Engineering a Nanobody Against a DUF3786 Protein

The target was a DUF3786 domain-containing protein from Lachnospiraceae, possibly a single domain of it: MEKQGQSVGRKKFFQNIGDYFNGKTEELSFACEALHGKRLEKGDVAYKLNLFSFLSIILRFWEADEDFPPTMQILVDKNVVDYMHYETLMFAITHMFDRIKKICADVIN

The starting nanobody, numbered sequentially along its chain, was: QVQLVESGGGLVQPGRSLRLSCAASGYTGSFKRMAWYRQAPGKQRELVASILINGNTVYADSVKGRFTISRDNGKNTVYLQMNSLKPEDTAVYYCNVPAGSYWGQGTQVTVSS

This is the structural model for those sequences.
């Protein structure tokens, strides 16, 4: 039932993304819905998103609390490197976040 | 403490309309996003429609052209106008604000001959 995932990307990139969305969970949720995401239960915002028709990712976000900074996590199937170069995957994820940020900017401003 | 109260559900014949309302209380500002989800027996809860404070909307493909989400920002109230109802729309409809994991109690909509 549950697919096995692995985290991708550079630590600094996801820290910056987490900082951006801290306090913006409603905007992030709307953006994920606009991208036709399927809502998941674990996280302050959690969605399954299709980067491509053949590739889904899991986005999980937690706002900062007393003990932890805000956390953005992207999980992919561990077999993704069988058919996609890592840099191509990171470009697609970066583009997805650029789209998400654009949607969220309309609400923030 | 935020409370969400849905109303407007009921039993109707196919082709008829219903209007759902959800009033939020216990919050002094305006929610930036309000949404309707639904859950049919044996299925996972799914998005029906979502609306931002600026008026932008998202709809599930299965309801596009038949359902309209709207909001009254001054009252923290979201509405769902459901036209041309089909038996497949039968579900419990939930109002949602994801921040803070607030859900209403749900209102039953049943579309049957």
């Amino acid at each position: 039932m549950e697919k096995q995932g692995q985290s991708v990307g550079r630590k600094k990139f996801f820290q910056n993304i987490g900082d951006y969305f801290n306090g913006k969970t409603e905007e992030l949720s709307f953006a994920c819905e606009a991208l036709h995401g399927k809502r998941l239960e674990k996280g302050d915002v959690a969605y399954k998103l299709n980067l491509f028709s053949f590739l889904s990712i899991i986005l999980r976000f937690w706002e900062a609390d007393e003990d932890f900074p805000p956390t953005m996590q992207i999980l992919v199937d561990k077999n993704v490197v069988d058919y996609m170069h890592y840099e191509t995957l990171m470009f697609a994820i970066t583009h997805m976040f650029d789209r998400i940020k654009k949607i969220c900017a309309d609400v923030i401003n | 403490q935020v409370q969400l109260v849905e109303s407007g559900g009921g039993l109707v014949q196919p082709g008829r309309s219903l209007r759902l309302s959800c009033a939020a209380s216990g919050y002094t500002g305006s929610f930036k996003r309000m949404a309707w989800y639904r859950q049919a027996p044996g299925k996972q809860r799914e998005l029906v429609a979502s609306i931002l404070i600026n008026g932008n909307t998202v709809y599930a493909d299965s309801v596009k052209g038949r359902f309209t989400i709207s909001r009254d920002n001054g009252k923290n109230t979201v509405y769902l106008q459901m036209n041309s109802l089909k038996p497949e729309d039968t579900a419990v409809y939930y109002c949602n604000v994801p921040a803070g994991s607030y859900w209403g109690q749900g209102t039953q909509v049943t579309v049957s001959s």

All structures and effects described here were predicted by computation, and none was measured in an experiment.

The first design, S50->T, had much lower predicted affinity than the starting nanobody, which remained the baseline. In CDR2, S50 had rested against target F30 and hydrogen-bonded to target E33. Threonine keeps the hydroxyl but adds a methyl group, which may have crowded the site or misdirected that bond. No reliable binding arrangement emerged to confirm either idea.

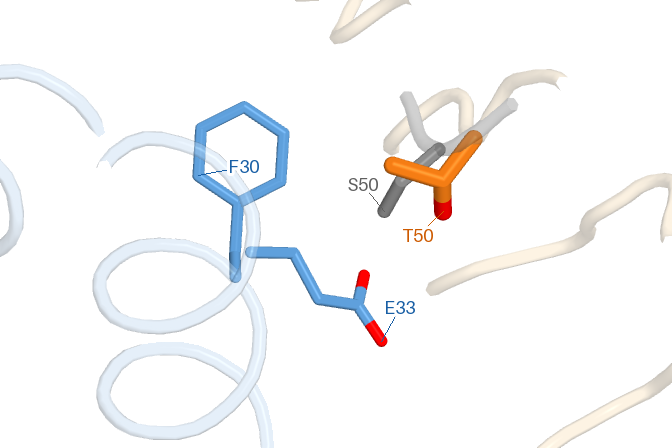
S50->T beside target F30 and E33, with the old side chain in gray, the new one in orange and target residues in blue. The close-ups each come from a single predicted structure, whose polar contacts are dashed; the text follows the consensus of the predictions, so the two can differ.

N54->L + N96->Q + A99->Y gave far weaker predicted binding, with no dependable model of the complex. N54 in CDR2 had only grazed target D106 and V107. In CDR3, N96 had hydrogen-bonded to target R39, and A99 had brushed target T25 and E26. A disturbed bond or the added bulk could have been responsible, but the effects could not be separated.

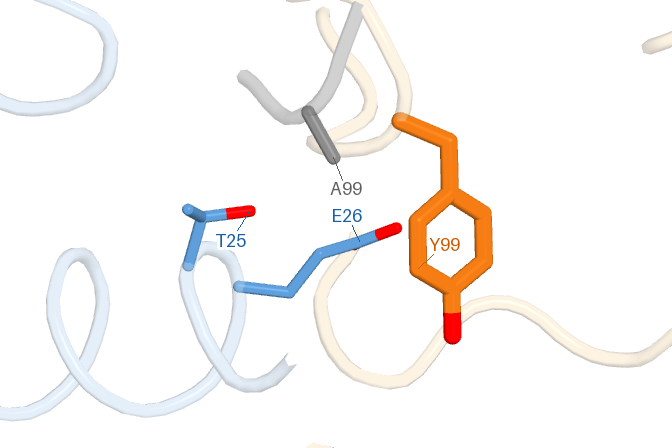
A99->Y, overlaid on the baseline complex, near target T25 and E26.

S50->F + L52->I + N54->S was expected to reduce affinity sharply, and its placement on the target was uncertain. Phenylalanine removed the hydroxyl that had bonded to target E33, while isoleucine reshaped a CDR2 side chain lying against target F30 and V107. Either was a plausible cause, though none of the three substitutions was isolated.

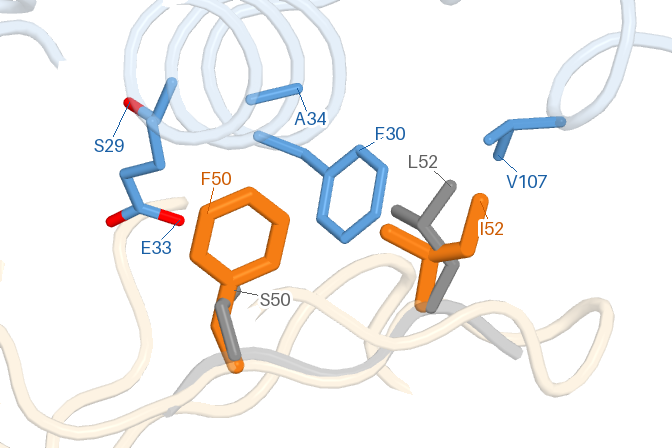
S50->F and L52->I, overlaid on the baseline complex, with target F30, E33 and V107.

With I53->F, predicted affinity was far lower. This CDR2 isoleucine had made no consistent contact with the target, and the variant yielded no trustworthy complex, so the contacts did not explain the loss. An indirect effect on the shape of the loop was one possibility.

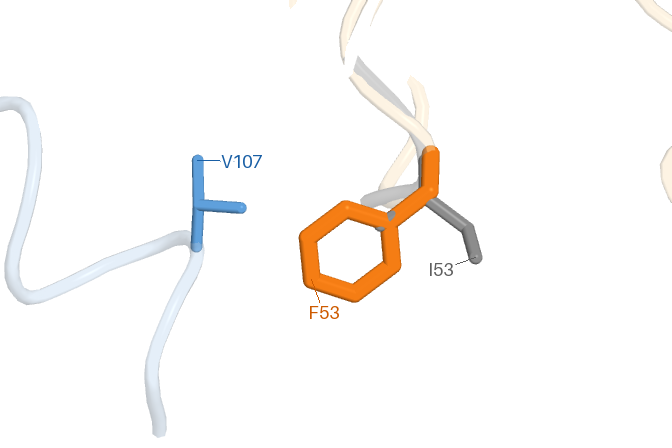
I53->F, overlaid on the baseline complex, near target V107.

For I51->V + L52->I + N54->A, all in CDR2, predicted binding was much weaker and no clear binding mode was found. I51 had only skimmed target F30, and N54 lay at the fringe, leaving L52 as the one substantial contact altered. Isoleucine branches closer to the backbone than leucine and may have fitted poorly, but the other substitutions could also have contributed.

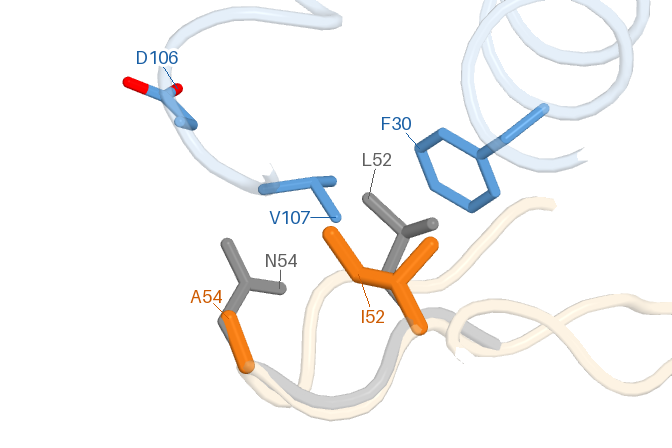
L52->I and N54->A, overlaid on the baseline complex, with target F30, D106 and V107.

R33->N in CDR1 was expected to reduce affinity greatly. The arginine had lain across target E26, S29 and F30, with a backbone hydrogen bond to E26 and a salt bridge to target E33, although it also sat near the like charge of target R39. The variant could not be placed reliably. Asparagine was probably too short to cover the same surface.

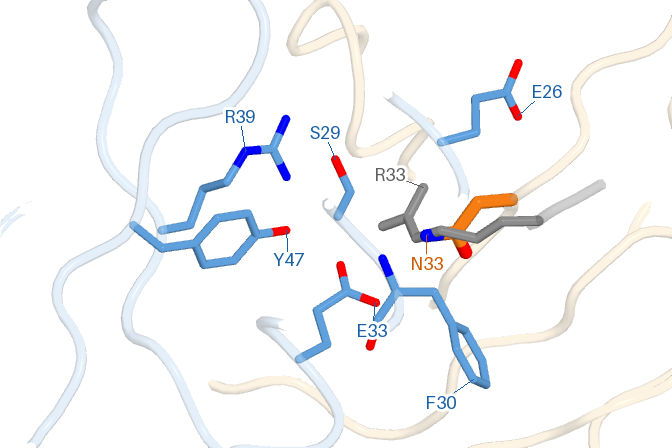
R33->N among target E26, S29, F30, E33 and R39.

Predicted affinity for L52->S was much lower, and the model gave no convincing complex. Leucine had spanned target F30 and V107, two nonpolar side chains. A small, polar serine would presumably leave much of that patch uncovered.

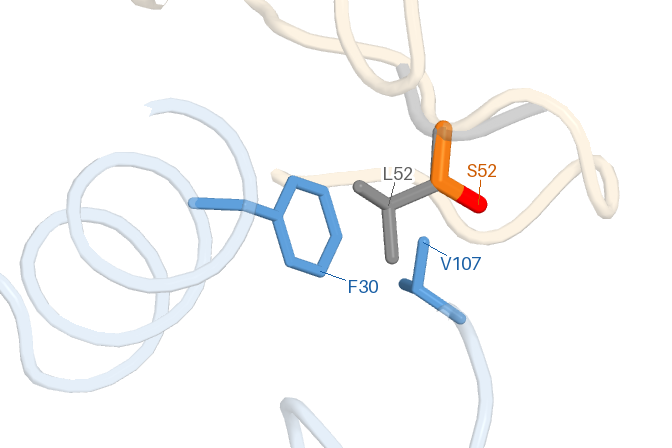
L52->S, overlaid on the baseline complex, facing target F30 and V107.

N56->S + V58->R + A99->R made predicted binding far weaker, leaving the interface unresolved. In CDR2, N56 had leaned on target F30, and V58 had nestled against target F30, E33 and A34. A long, charged arginine may have been hard to fit into the valine's place, although the design did not single it out. The starting nanobody was still the baseline.

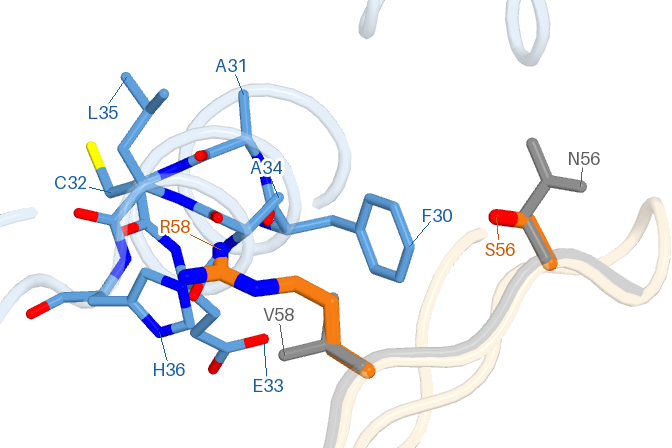
N56->S and V58->R, overlaid on the baseline complex, near target F30, E33 and A34.

N56->A was expected to enhance affinity, and it became the new baseline. Where asparagine had met only target F30, alanine touched both F30 and V107. Removing a polar amide from this hydrophobic patch probably favored the fit. The gain came despite the loss of two contacts elsewhere, binder R33 with target S29 and binder Y37 with target R39.

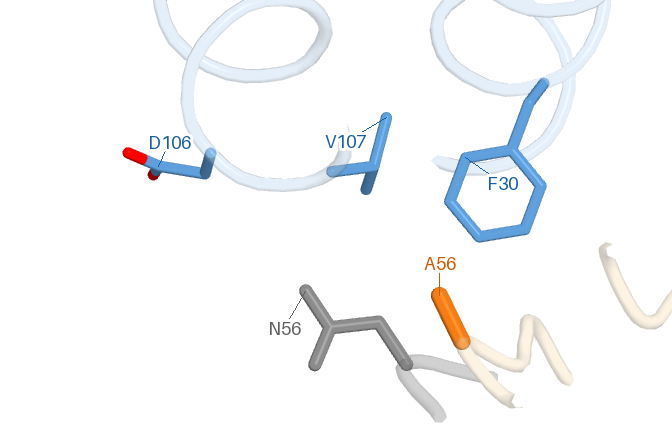
N56->A beside target F30, D106 and V107.

K32->R in CDR1 gave lower predicted affinity than the N56->A baseline and was not kept. Both lysine and arginine lay against target E26 and formed a salt bridge with target E27. The contacts therefore offered no explanation, and preserving the charge was evidently not enough.

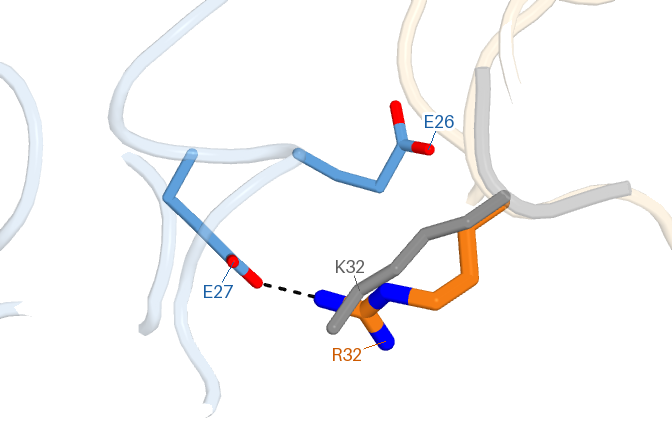
K32->R with target E26 and E27.

With V58->N, predicted binding was much weaker and no credible complex was obtained. Asparagine is close to valine in size, but it would bring a polar amide against target F30, E33 and A34. Together with the earlier design containing arginine here, this suggested a need for a compact, nonpolar side chain.

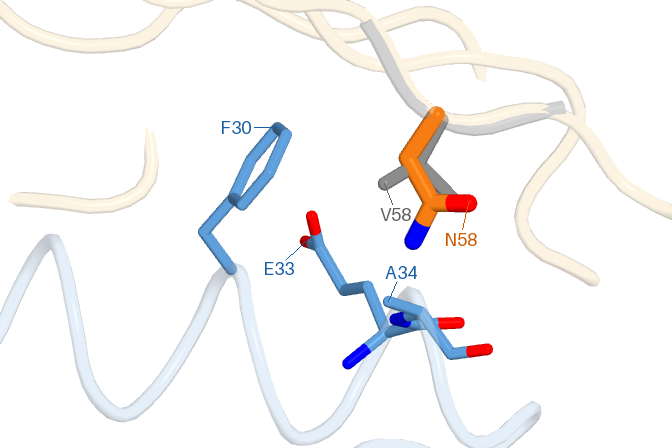
V58->N, overlaid on the baseline complex, against target F30, E33 and A34.

R33->Y + N54->S + S101->R had higher predicted affinity, and all three substitutions joined N56->A in the baseline. R33 had by then been forming salt bridges with target E26 and E33, hydrogen-bonding to target S29 and touching target F30. Tyrosine instead lay across E26, F30 and E33, bonding to E26 through its backbone and also to E33. An aromatic ring with a hydroxyl plausibly suited this partly nonpolar, partly acidic surface.

In the same design, N54's hydrogen bond to the backbone of target V107 gave way to a glancing contact from serine, and CDR3 position 101 went from brushing target R39 to brushing target D44. Target E26 also gained a backbone hydrogen bond from binder K32 and a contact with binder P98. Tyrosine was the likeliest contributor, but it was never tested alone.

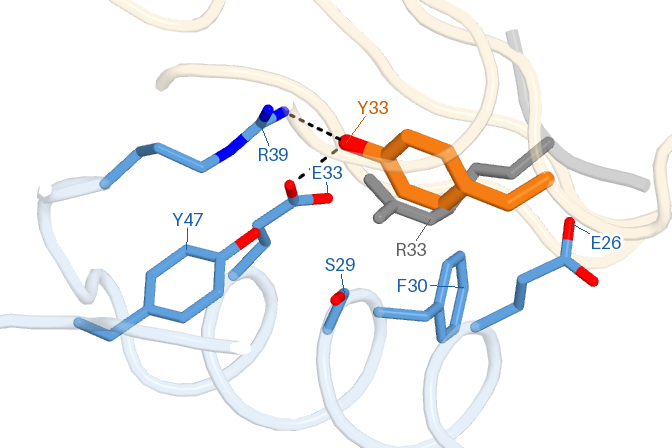
R33->Y among target E26, S29, F30, E33 and R39.

G100->T left predicted affinity about the same, and the baseline was retained. This CDR3 glycine had only just reached target R39, and threonine made no lasting contact, consistent with a position outside the working interface.

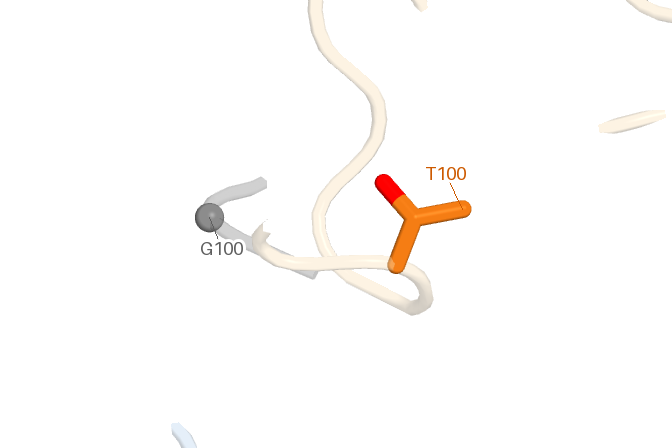
G100->T, with the earlier binder overlaid on the new complex and no target residue close enough to show.

Predicted binding was stronger with P98->G, which was carried into the baseline. Proline had pressed against target E26, whereas glycine scarcely touched it and the neighboring binder A99 took up the contact. Binder N96 lost its hydrogen bond to target R39. Replacing rigid proline with flexible glycine may have let CDR3 settle more favorably against the target.

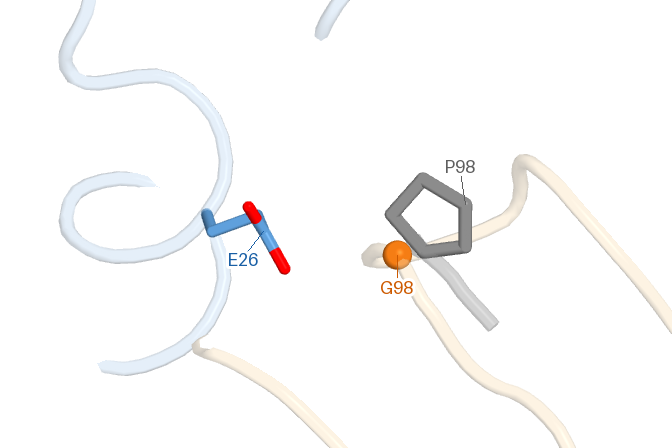
P98->G beside target E26.

S54->G made little difference to predicted affinity and was not adopted. In the current baseline, the serine hydrogen-bonded to the backbone of target V107, while glycine had no persistent contact. That bond at the edge of the interface apparently contributed little.

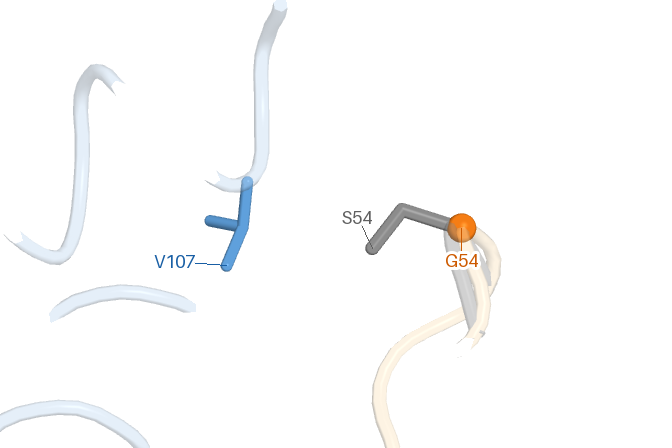
S54->G near target V107.

A99->Q was expected to reduce affinity substantially, so alanine stayed. It had rested on target E26 and hydrogen-bonded through its backbone to target R39. Glutamine reached further, touching target T25, E26 and S29 and bonding to S29 and the backbone of target D44, but the R39 bond was gone. The larger side chain may have pulled the loop out of position, and its extra contacts did not compensate.

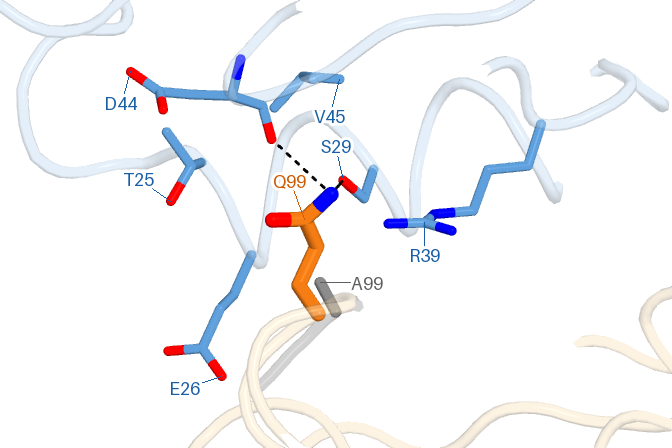
A99->Q with target T25, E26, S29, R39 and D44.

For A56->W, predicted binding was essentially unchanged, and the baseline kept alanine. Tryptophan contacted the same target residues, F30 and V107. The position thus seemed to have room for a large ring, and the earlier gain over asparagine was more likely a matter of nonpolar character than of small size.

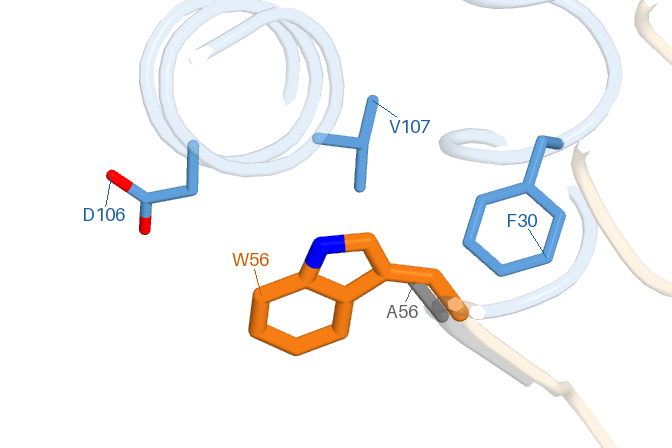
A56->W near target F30, D106 and V107.

L52->D had lower predicted affinity and was set aside. Aspartate still touched target F30 and V107, but binder A56 lost its contact with V107, while binder Y33 gained one with target S29. A carboxylate probably paid a price for shedding water against this nonpolar patch. As with serine, a polar residue was a poor replacement for leucine.

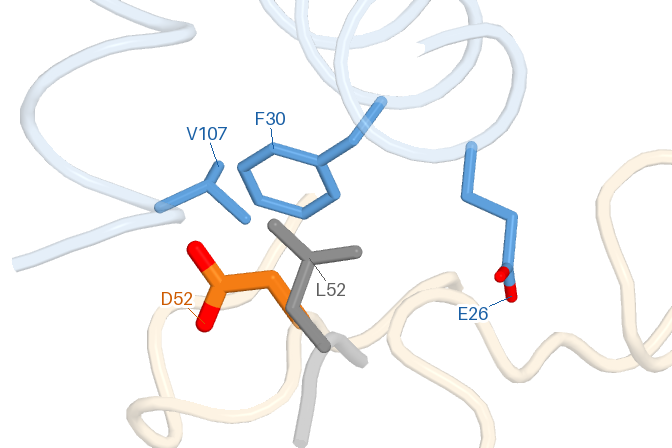
L52->D with target E26, F30 and V107.

The best design overall was R33->Y + N54->S + N56->A + P98->G + S101->R. Its predicted affinity was far higher than that of the starting nanobody, and its interface was modelled with confidence. Its sequence was: QVQLVESGGGLVQPGRSLRLSCAASGYTGSFKYMAWYRQAPGKQRELVASILISGATVYADSVKGRFTISRDNGKNTVYLQMNSLKPEDTAVYYCNVGAGRYWGQGTQVTVSS

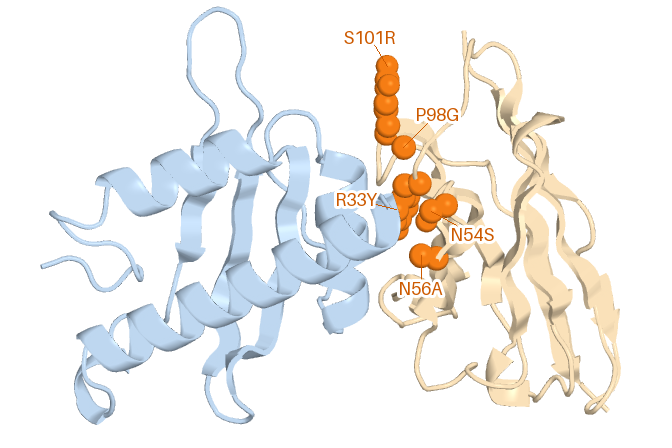
The complete final complex, with the target in pale blue, the binder in pale orange and the substituted side chains as orange spheres.

Taken together, the predictions favored a binder that covered target F30 and V107 with nonpolar side chains: leucine at binder position 52, alanine or tryptophan at 56, and a compact valine at 58. Target E33 was met by hydrogen bonds from binder Y33, S50 and framework Y37, with framework L47 alongside. Position 33 appeared to need a large side chain able to bond to that glutamate, and position 50 a small, unbranched one with a hydroxyl. Around target E26 and E27, the models favored lysine at binder position 32 for the salt bridge, a flexible glycine at 98, and a small alanine at 99 whose backbone could reach target R39.

The predictions argued against polar or charged residues at binder positions 52 and 58, asparagine at 33 or 56, and extra bulk at 50 or 99. Phenylalanine at 53 and arginine at 32 were also disfavored, for reasons the contacts did not reveal. Positions 54 and 100 tolerated the single substitutions tried and seemed to offer little further gain.